Changing the interface of a minibinder against citrate lyase holo-[acyl-carrier protein] synthase

The target is citrate lyase holo-[acyl-carrier protein] synthase from Desulfuromonas, possibly just one domain of it. Its binding site is a largely hydrophobic surface formed by two helical stretches and an adjoining loop.

Target sequence: MLFVTFRNKLLEARDSRHRALLRALTVRTPAVLSLALNIPGQGKTPTGSAELFCWGRDRLERSFSGLVEFQGGEDAAGHYALFLLGTAPLLAKVRCLALEESRPAARLLDLDVFDRLGRPIDRALLGLSQRTCLACSRPAKECIRTGSHDQPALQRRIDDLLAPFRPGKAVRRPDRGAA

Starting binder, 66 residues: MTLKEYDEWLKKNISKVLEYMKGDSKEDKKEVLRFRGKQYIKAAKAIGSDEKVKAVKEKYKEALSN

All structures and outcomes here are computed, so experiments might show different effects on binding. Residues discussed below with numbers up to 66 are the binder's, and higher numbers are the target's.

The binder's first helix lays Lys16, Val17, Tyr20 and Met21 across the target's Leu90 and Leu125. Its second helix covers Leu91, Val94 and Leu97 with Asp28, Glu31, Val32 and Phe35, while Arg36, Gln39 and Tyr40 meet the stretch from Leu125 to Leu128. Each design is made from, and compared with, the best so far, called the incumbent.

The first design is E31T/V32A, and its predicted affinity is far lower than the incumbent's. Glu31 forms a salt bridge with the target's Arg95, and Val32 nestles among Leu90, Leu91 and Val94. The variant cannot be placed reliably, but threonine lacks the charge and alanine the bulk, so both interactions probably suffer.

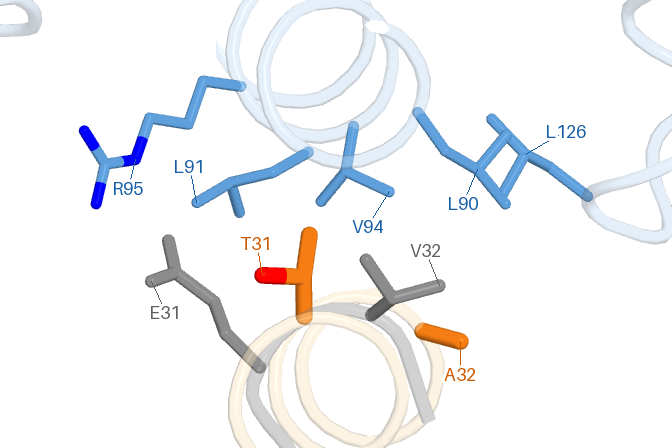
E31T/V32A laid onto the earlier pose near Leu90, Leu91, Val94 and Arg95, with old side chains gray, new ones orange and target residues blue. In every panel, a dashed line is a polar contact in that particular model; only those that persist from model to model count as bonds in the text.

E31I/F35I sharply reduces predicted affinity. The incumbent's Phe35 spreads its ring over the target's Val94, Leu97 and Leu128. Isoleucine is hydrophobic too, but shorter and branched near the backbone, and at position 31 it cannot pair with Arg95. No trustworthy pose emerges to test these explanations.

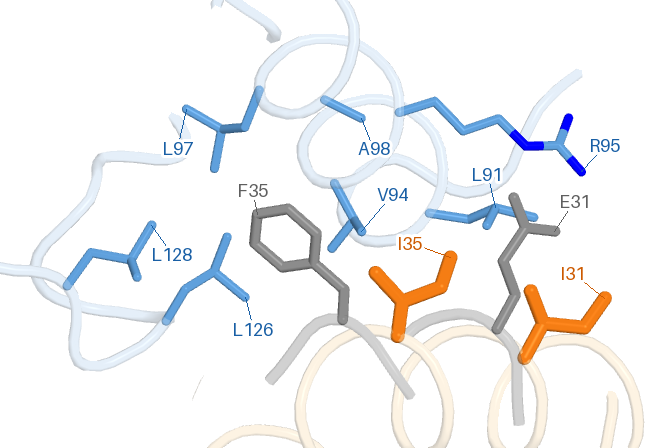
E31I/F35I near the target's Arg95, Val94, Leu97 and Leu128.

Under D28P/F35Y, the modelled interaction is strongly disfavoured, and the binder's placement is uncertain. Asp28 normally rests against the target's Leu91. Proline may disturb the second helix there, while tyrosine brings a polar hydroxyl to Phe35's hydrophobic patch.

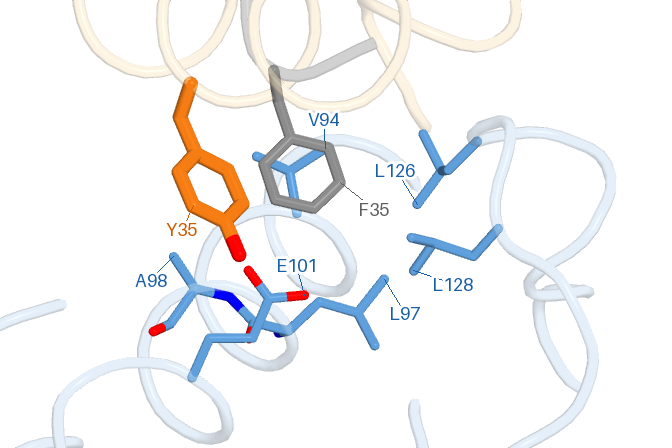
F35Y laid onto the earlier pose beside the target's Val94, Leu97 and Glu101.

Following E31S/R36Y, the complex is predicted to be much less stable. Arg36 touches the target's Leu126 and hydrogen-bonds to the Leu125 backbone. A rigid ring may fit poorly in its place, and Ser31 cannot keep the salt bridge, though the new contacts remain unresolved.

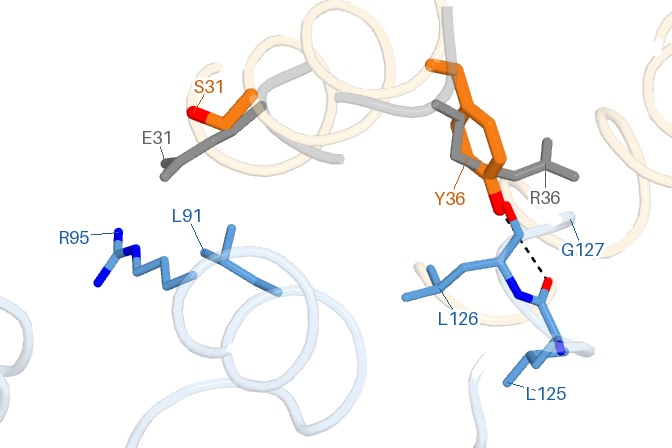
E31S/R36Y near the target's Arg95, Leu125 and Leu126.

For M21E/R36M, predicted affinity is greatly improved, and this design becomes the incumbent. Position 21 trades the target's Leu90 for Pro89. Met36 keeps the Leu126 contact but gives up the hydrogen bond to the Leu125 backbone, which Lys16 now makes in place of its packing against that residue. Gln39 gains a hydrogen bond to Glu101 and Trp9 reaches Gly127, while Phe35 leaves Leu128. A flexible, uncharged methionine plausibly suits these leucines better than arginine, but the gain cannot be assigned to either change.

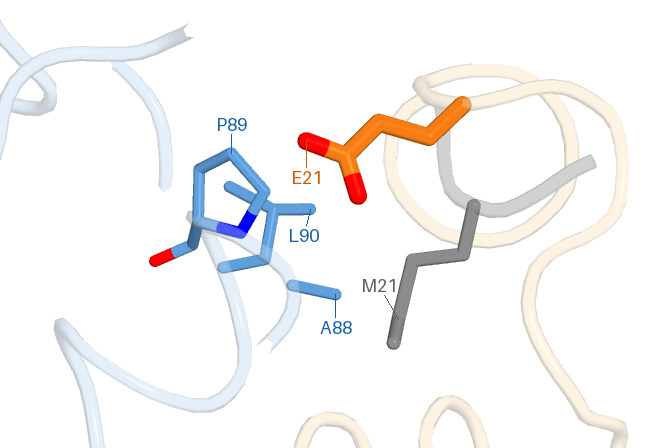
M21E beside the target's Ala88, Pro89 and Leu90.

K16W/V32F appears in the model to have far lower affinity than the new incumbent, and it finds no dependable pose. Tryptophan may be unable to reproduce Lys16's backbone hydrogen bond, and phenylalanine may overfill the space Val32 occupies among the target's Leu90, Leu91 and Val94.

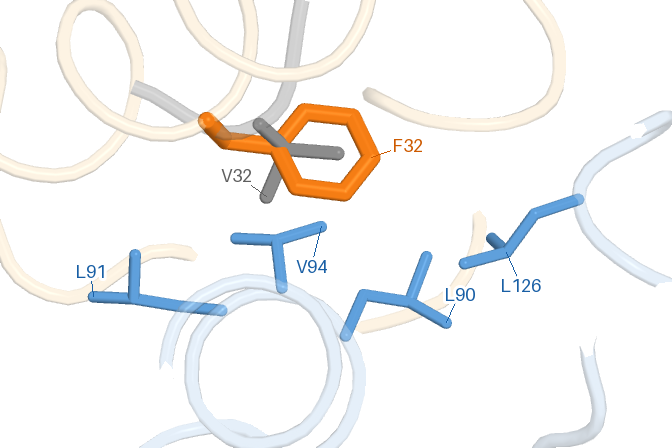
V32F among the target's Leu90, Leu91, Val94 and Leu126.

Y20F/E31A cuts computed affinity steeply. In the incumbent, Tyr20 lies against the target's Leu90 and Leu125 and hydrogen-bonds to Asp115. Phenylalanine lacks the hydroxyl for that bond, and alanine cannot pair with Arg95. The pose is uncertain, but losing a polar anchor on each helix is a likely cause.

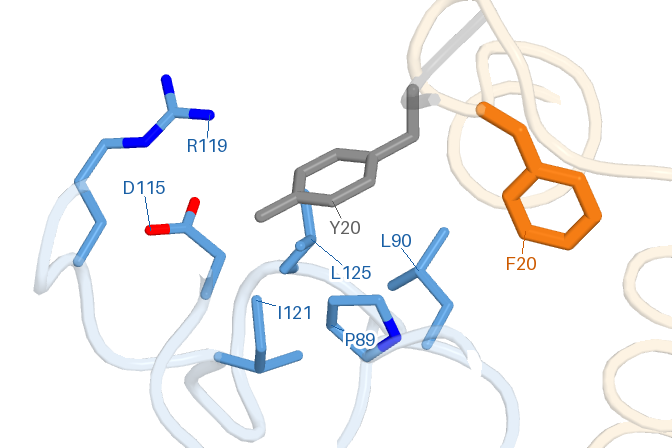
Y20F near the target's Leu90, Asp115 and Leu125.

With Y20F/E21F, binding is expected to be heavily disfavoured. The binder shifts, and Phe20 keeps the target's Leu90 but loses Leu125 and Asp115. Phe21 moves from Pro89 to Leu90, Val17 loses Leu90, and Lys16 loses its backbone hydrogen bond. The added hydrophobic surface seems a poor exchange for the bonds that position this helix.

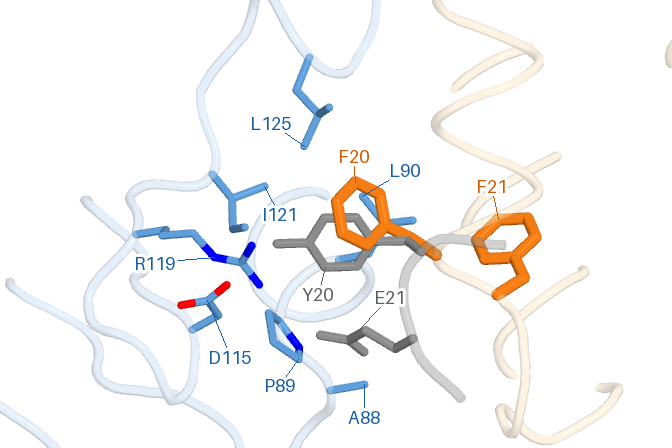
Y20F/E21F near the target's Pro89, Leu90, Asp115 and Leu125.

E31Y/K42R leaves the modelled complex far less stable. Tyr31 lies against the target's Leu91, Val94 and Arg95, but the salt bridge is gone. Arg42, on the second helix, preserves Lys42's salt bridge with Glu101. Suspicion therefore falls on position 31, where broader packing may not replace a charge pair.

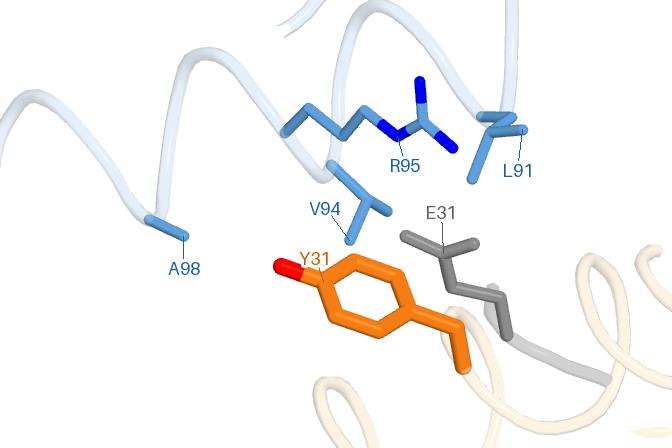
E31Y beside the target's Leu91, Val94 and Arg95.

Predicted affinity for D24A/Y40M is severely compromised. Asp24, in a binder loop, only grazes the target's Ala88, whereas Tyr40 leans on Leu128 and hydrogen-bonds to the Leu126 backbone. Methionine cannot donate that bond, and alanine might alter the loop. With the placement unclear, both remain conjectures.

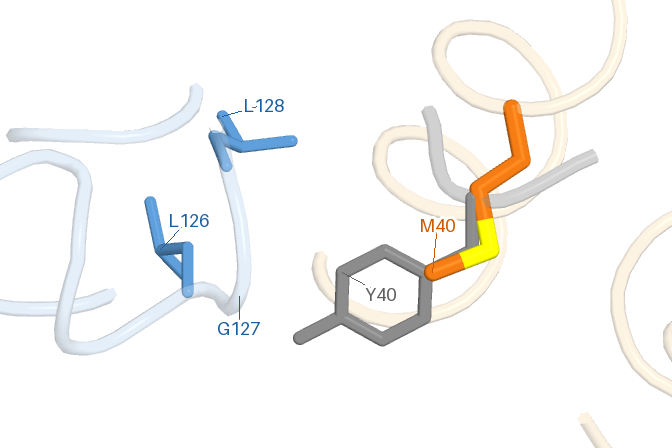
Y40M near the target's Leu126, Gly127 and Leu128.

The computed affinity of K16F/V17L is much lower than the incumbent's. Phe16 rests on the target's Leu125 without Lys16's backbone hydrogen bond. Leu17 merely brushes Leu90 and Leu126, although the smaller valine sat firmly against Leu90. Glu21 gains Leu90 and Met36 gains Leu128, but Gln39 loses its bond to Glu101 and Tyr40 leaves Leu128. The larger side chains apparently unsettle both helices.

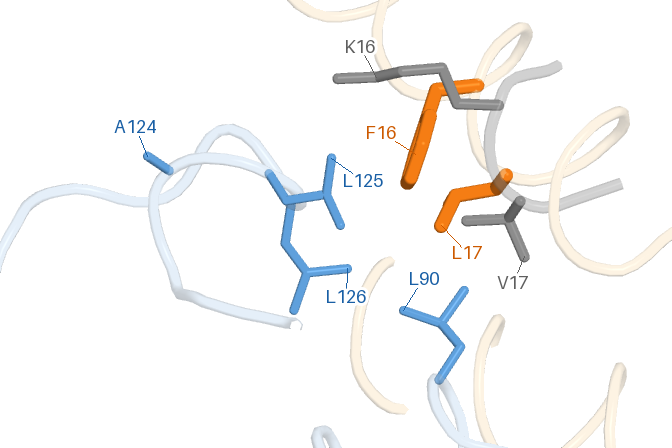
K16F/V17L beside the target's Leu90, Leu125 and Leu126.

V32I/M36Y is predicted to weaken binding greatly, and no credible arrangement is found. Isoleucine adds only one carbon to Val32, while tyrosine replaces the pliable methionine against the target's Leu126 with a broad ring. Crowding between these neighbours on the helix face is one possible reason.

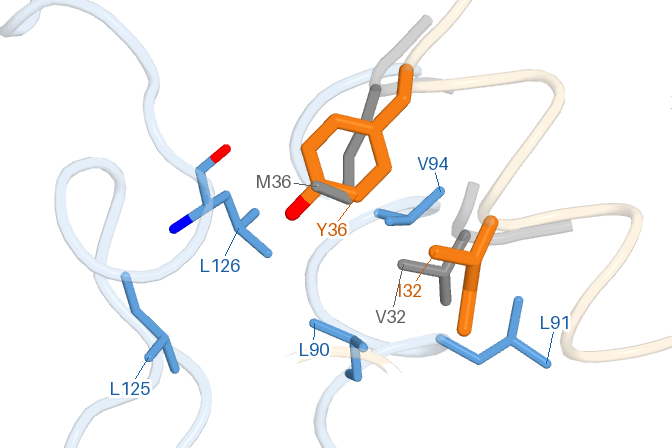
V32I/M36Y near the target's Leu90, Val94 and Leu126.

Under K16R/E21Q, the modelled interaction is favoured, and this design takes over as incumbent. Arg16 keeps the hydrogen bond to the target's Leu125 backbone, adds another to the Ala124 backbone, and lies against Leu125. Its guanidinium group can span neighbouring carbonyls, which suits the end of a target helix. Gln21 moves from Pro89 to Leu90, where a neutral amide may be easier to accommodate than a charge. Either change, or both, could be responsible.

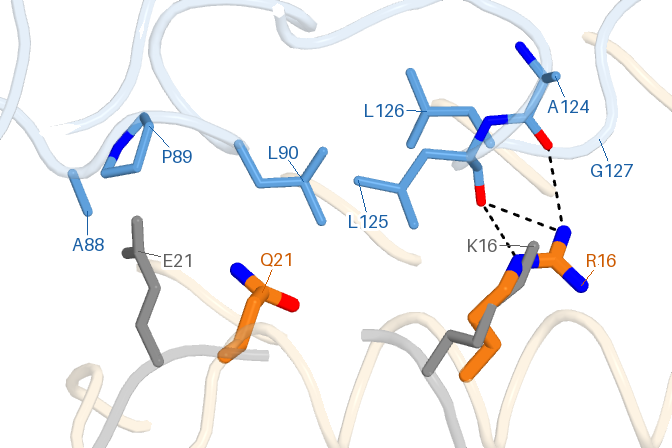
K16R/E21Q beside the target's Pro89, Leu90, Ala124 and Leu125.

After D28N/F35L, the complex is predicted to be far less stable. Asn28 retains the target's Leu91. Phe35 covers Val94, Leu97 and Ala98 in the incumbent, but Leu35 reaches only Val94 and Arg95. Met36 picks up Val94 and Leu128, while Arg16 loses its Ala124 bond and Leu125 packing, and Val17 leaves Leu90. Leucine seems too small to stand in for the ring.

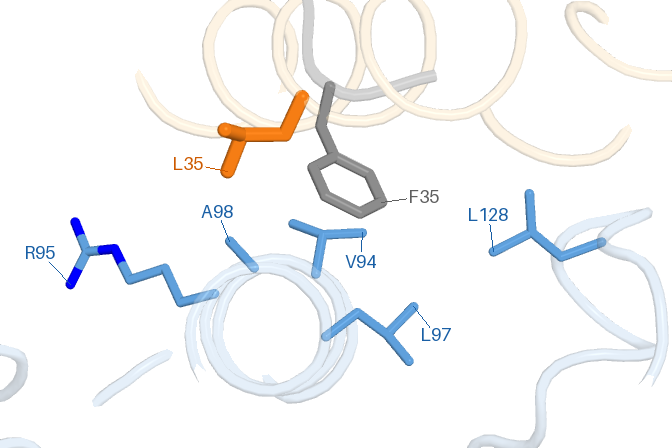
F35L near the target's Val94, Arg95, Leu97 and Ala98.

For V32A/Y40F, expected affinity is badly compromised. Ala32 loses the target's Leu90 and only skims Leu91 and Val94. Phe40 sits against Gly127 and Leu128 but cannot hydrogen-bond to the Leu126 backbone. The Arg16–Ala124, Gln21–Leu90 and Lys42–Glu101 contacts also disappear, suggesting that these small deletions loosen the wider interface.

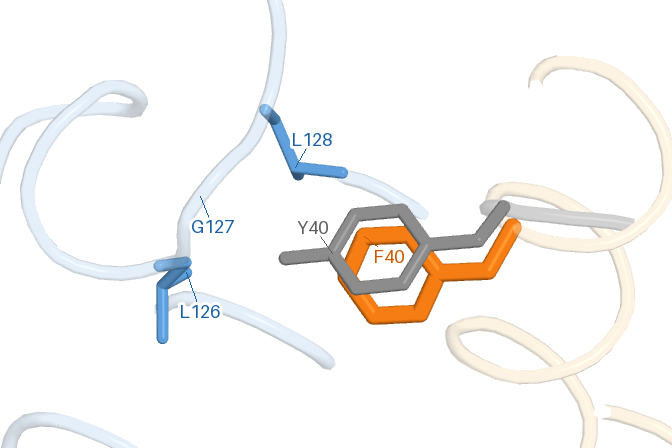
Y40F beside the target's Leu126, Gly127 and Leu128.

F35L/Y40W has, by prediction, far lower affinity than the incumbent. Trp40 preserves the hydrogen bond to the target's Leu126 backbone, but rests on Leu126 instead of Leu128. Leu35 touches only Val94, which Val32 now loses. Met36 again spreads to Val94 and Leu128, apparently without making up for the uncovered Leu97 and Ala98.

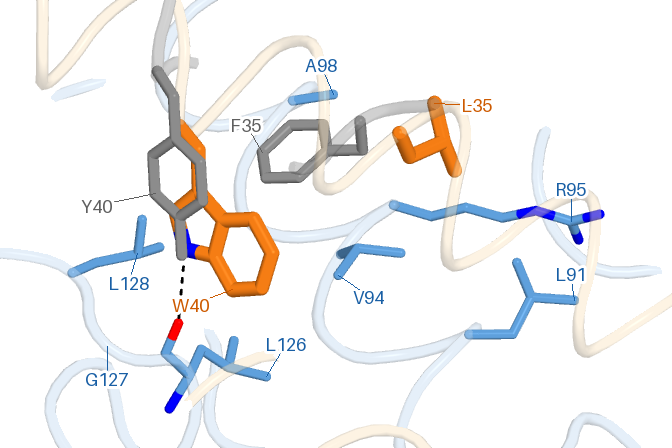
F35L/Y40W near the target's Val94, Ala98, Leu126 and Leu128.

V32Y/F35Y lowers modelled affinity by a wide margin. Tyr32 keeps the target's Leu90 and Val94 but loses Leu91. Tyr35 retains the phenylalanine's contacts and adds a hydrogen bond to Glu101, while Gln39 loses its own bond to that residue. Met36 gains Leu128, but Val17 leaves Leu90 and Tyr20 parts from Asp115. The bulk at position 32 may push the first helix out of place.

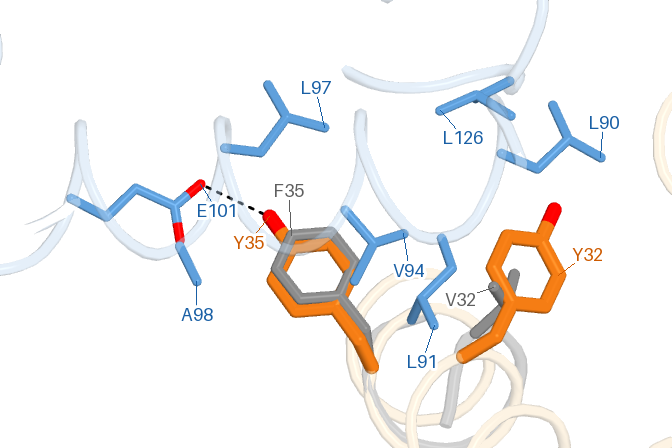
V32Y/F35Y near the target's Leu90, Leu91, Val94 and Glu101.

The best design overall carries K16R/M21Q/R36M relative to the start. Its interface is confidently modelled, and its predicted binding is far better.

Final sequence: MTLKEYDEWLKKNISRVLEYQKGDSKEDKKEVLRFMGKQYIKAAKAIGSDEKVKAVKEKYKEALSN

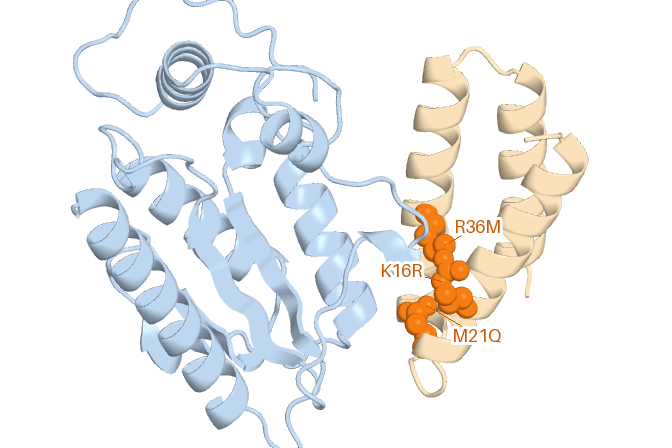
The final complex, with the target pale blue, the binder pale orange and the side chains that differ from the start as orange spheres.

The predictions favour a closely fitted hydrophobic centre, although every change was tested in a pair, so preferences at single positions are inferences. The binder's Val17 and Val32 provide compact side chains against the target's Leu90 and its neighbours. Phe35 spans Val94, Leu97 and Ala98, and a flexible, nonpolar Met36 meets Leu126.

Around this centre, the favoured side chains answer the target's charges and exposed backbone. Arg16 bonds to Ala124 and Leu125, while Tyr20 and Tyr40 combine ring packing with hydrogen bonds to Asp115 and the Leu126 backbone, respectively. Glu31 pairs with Arg95, Gln39 and Lys42 engage Glu101, and a neutral Gln21 lies beside Leu90.

The predictions argue against resizing Val32, replacing Phe35 with a smaller aliphatic residue, removing the charge at position 31 or the hydroxyls at 20 and 40, and placing aromatic rings at 16 or 36. On this target, extra hydrophobic bulk appears to be a poor substitute for a well-placed polar contact.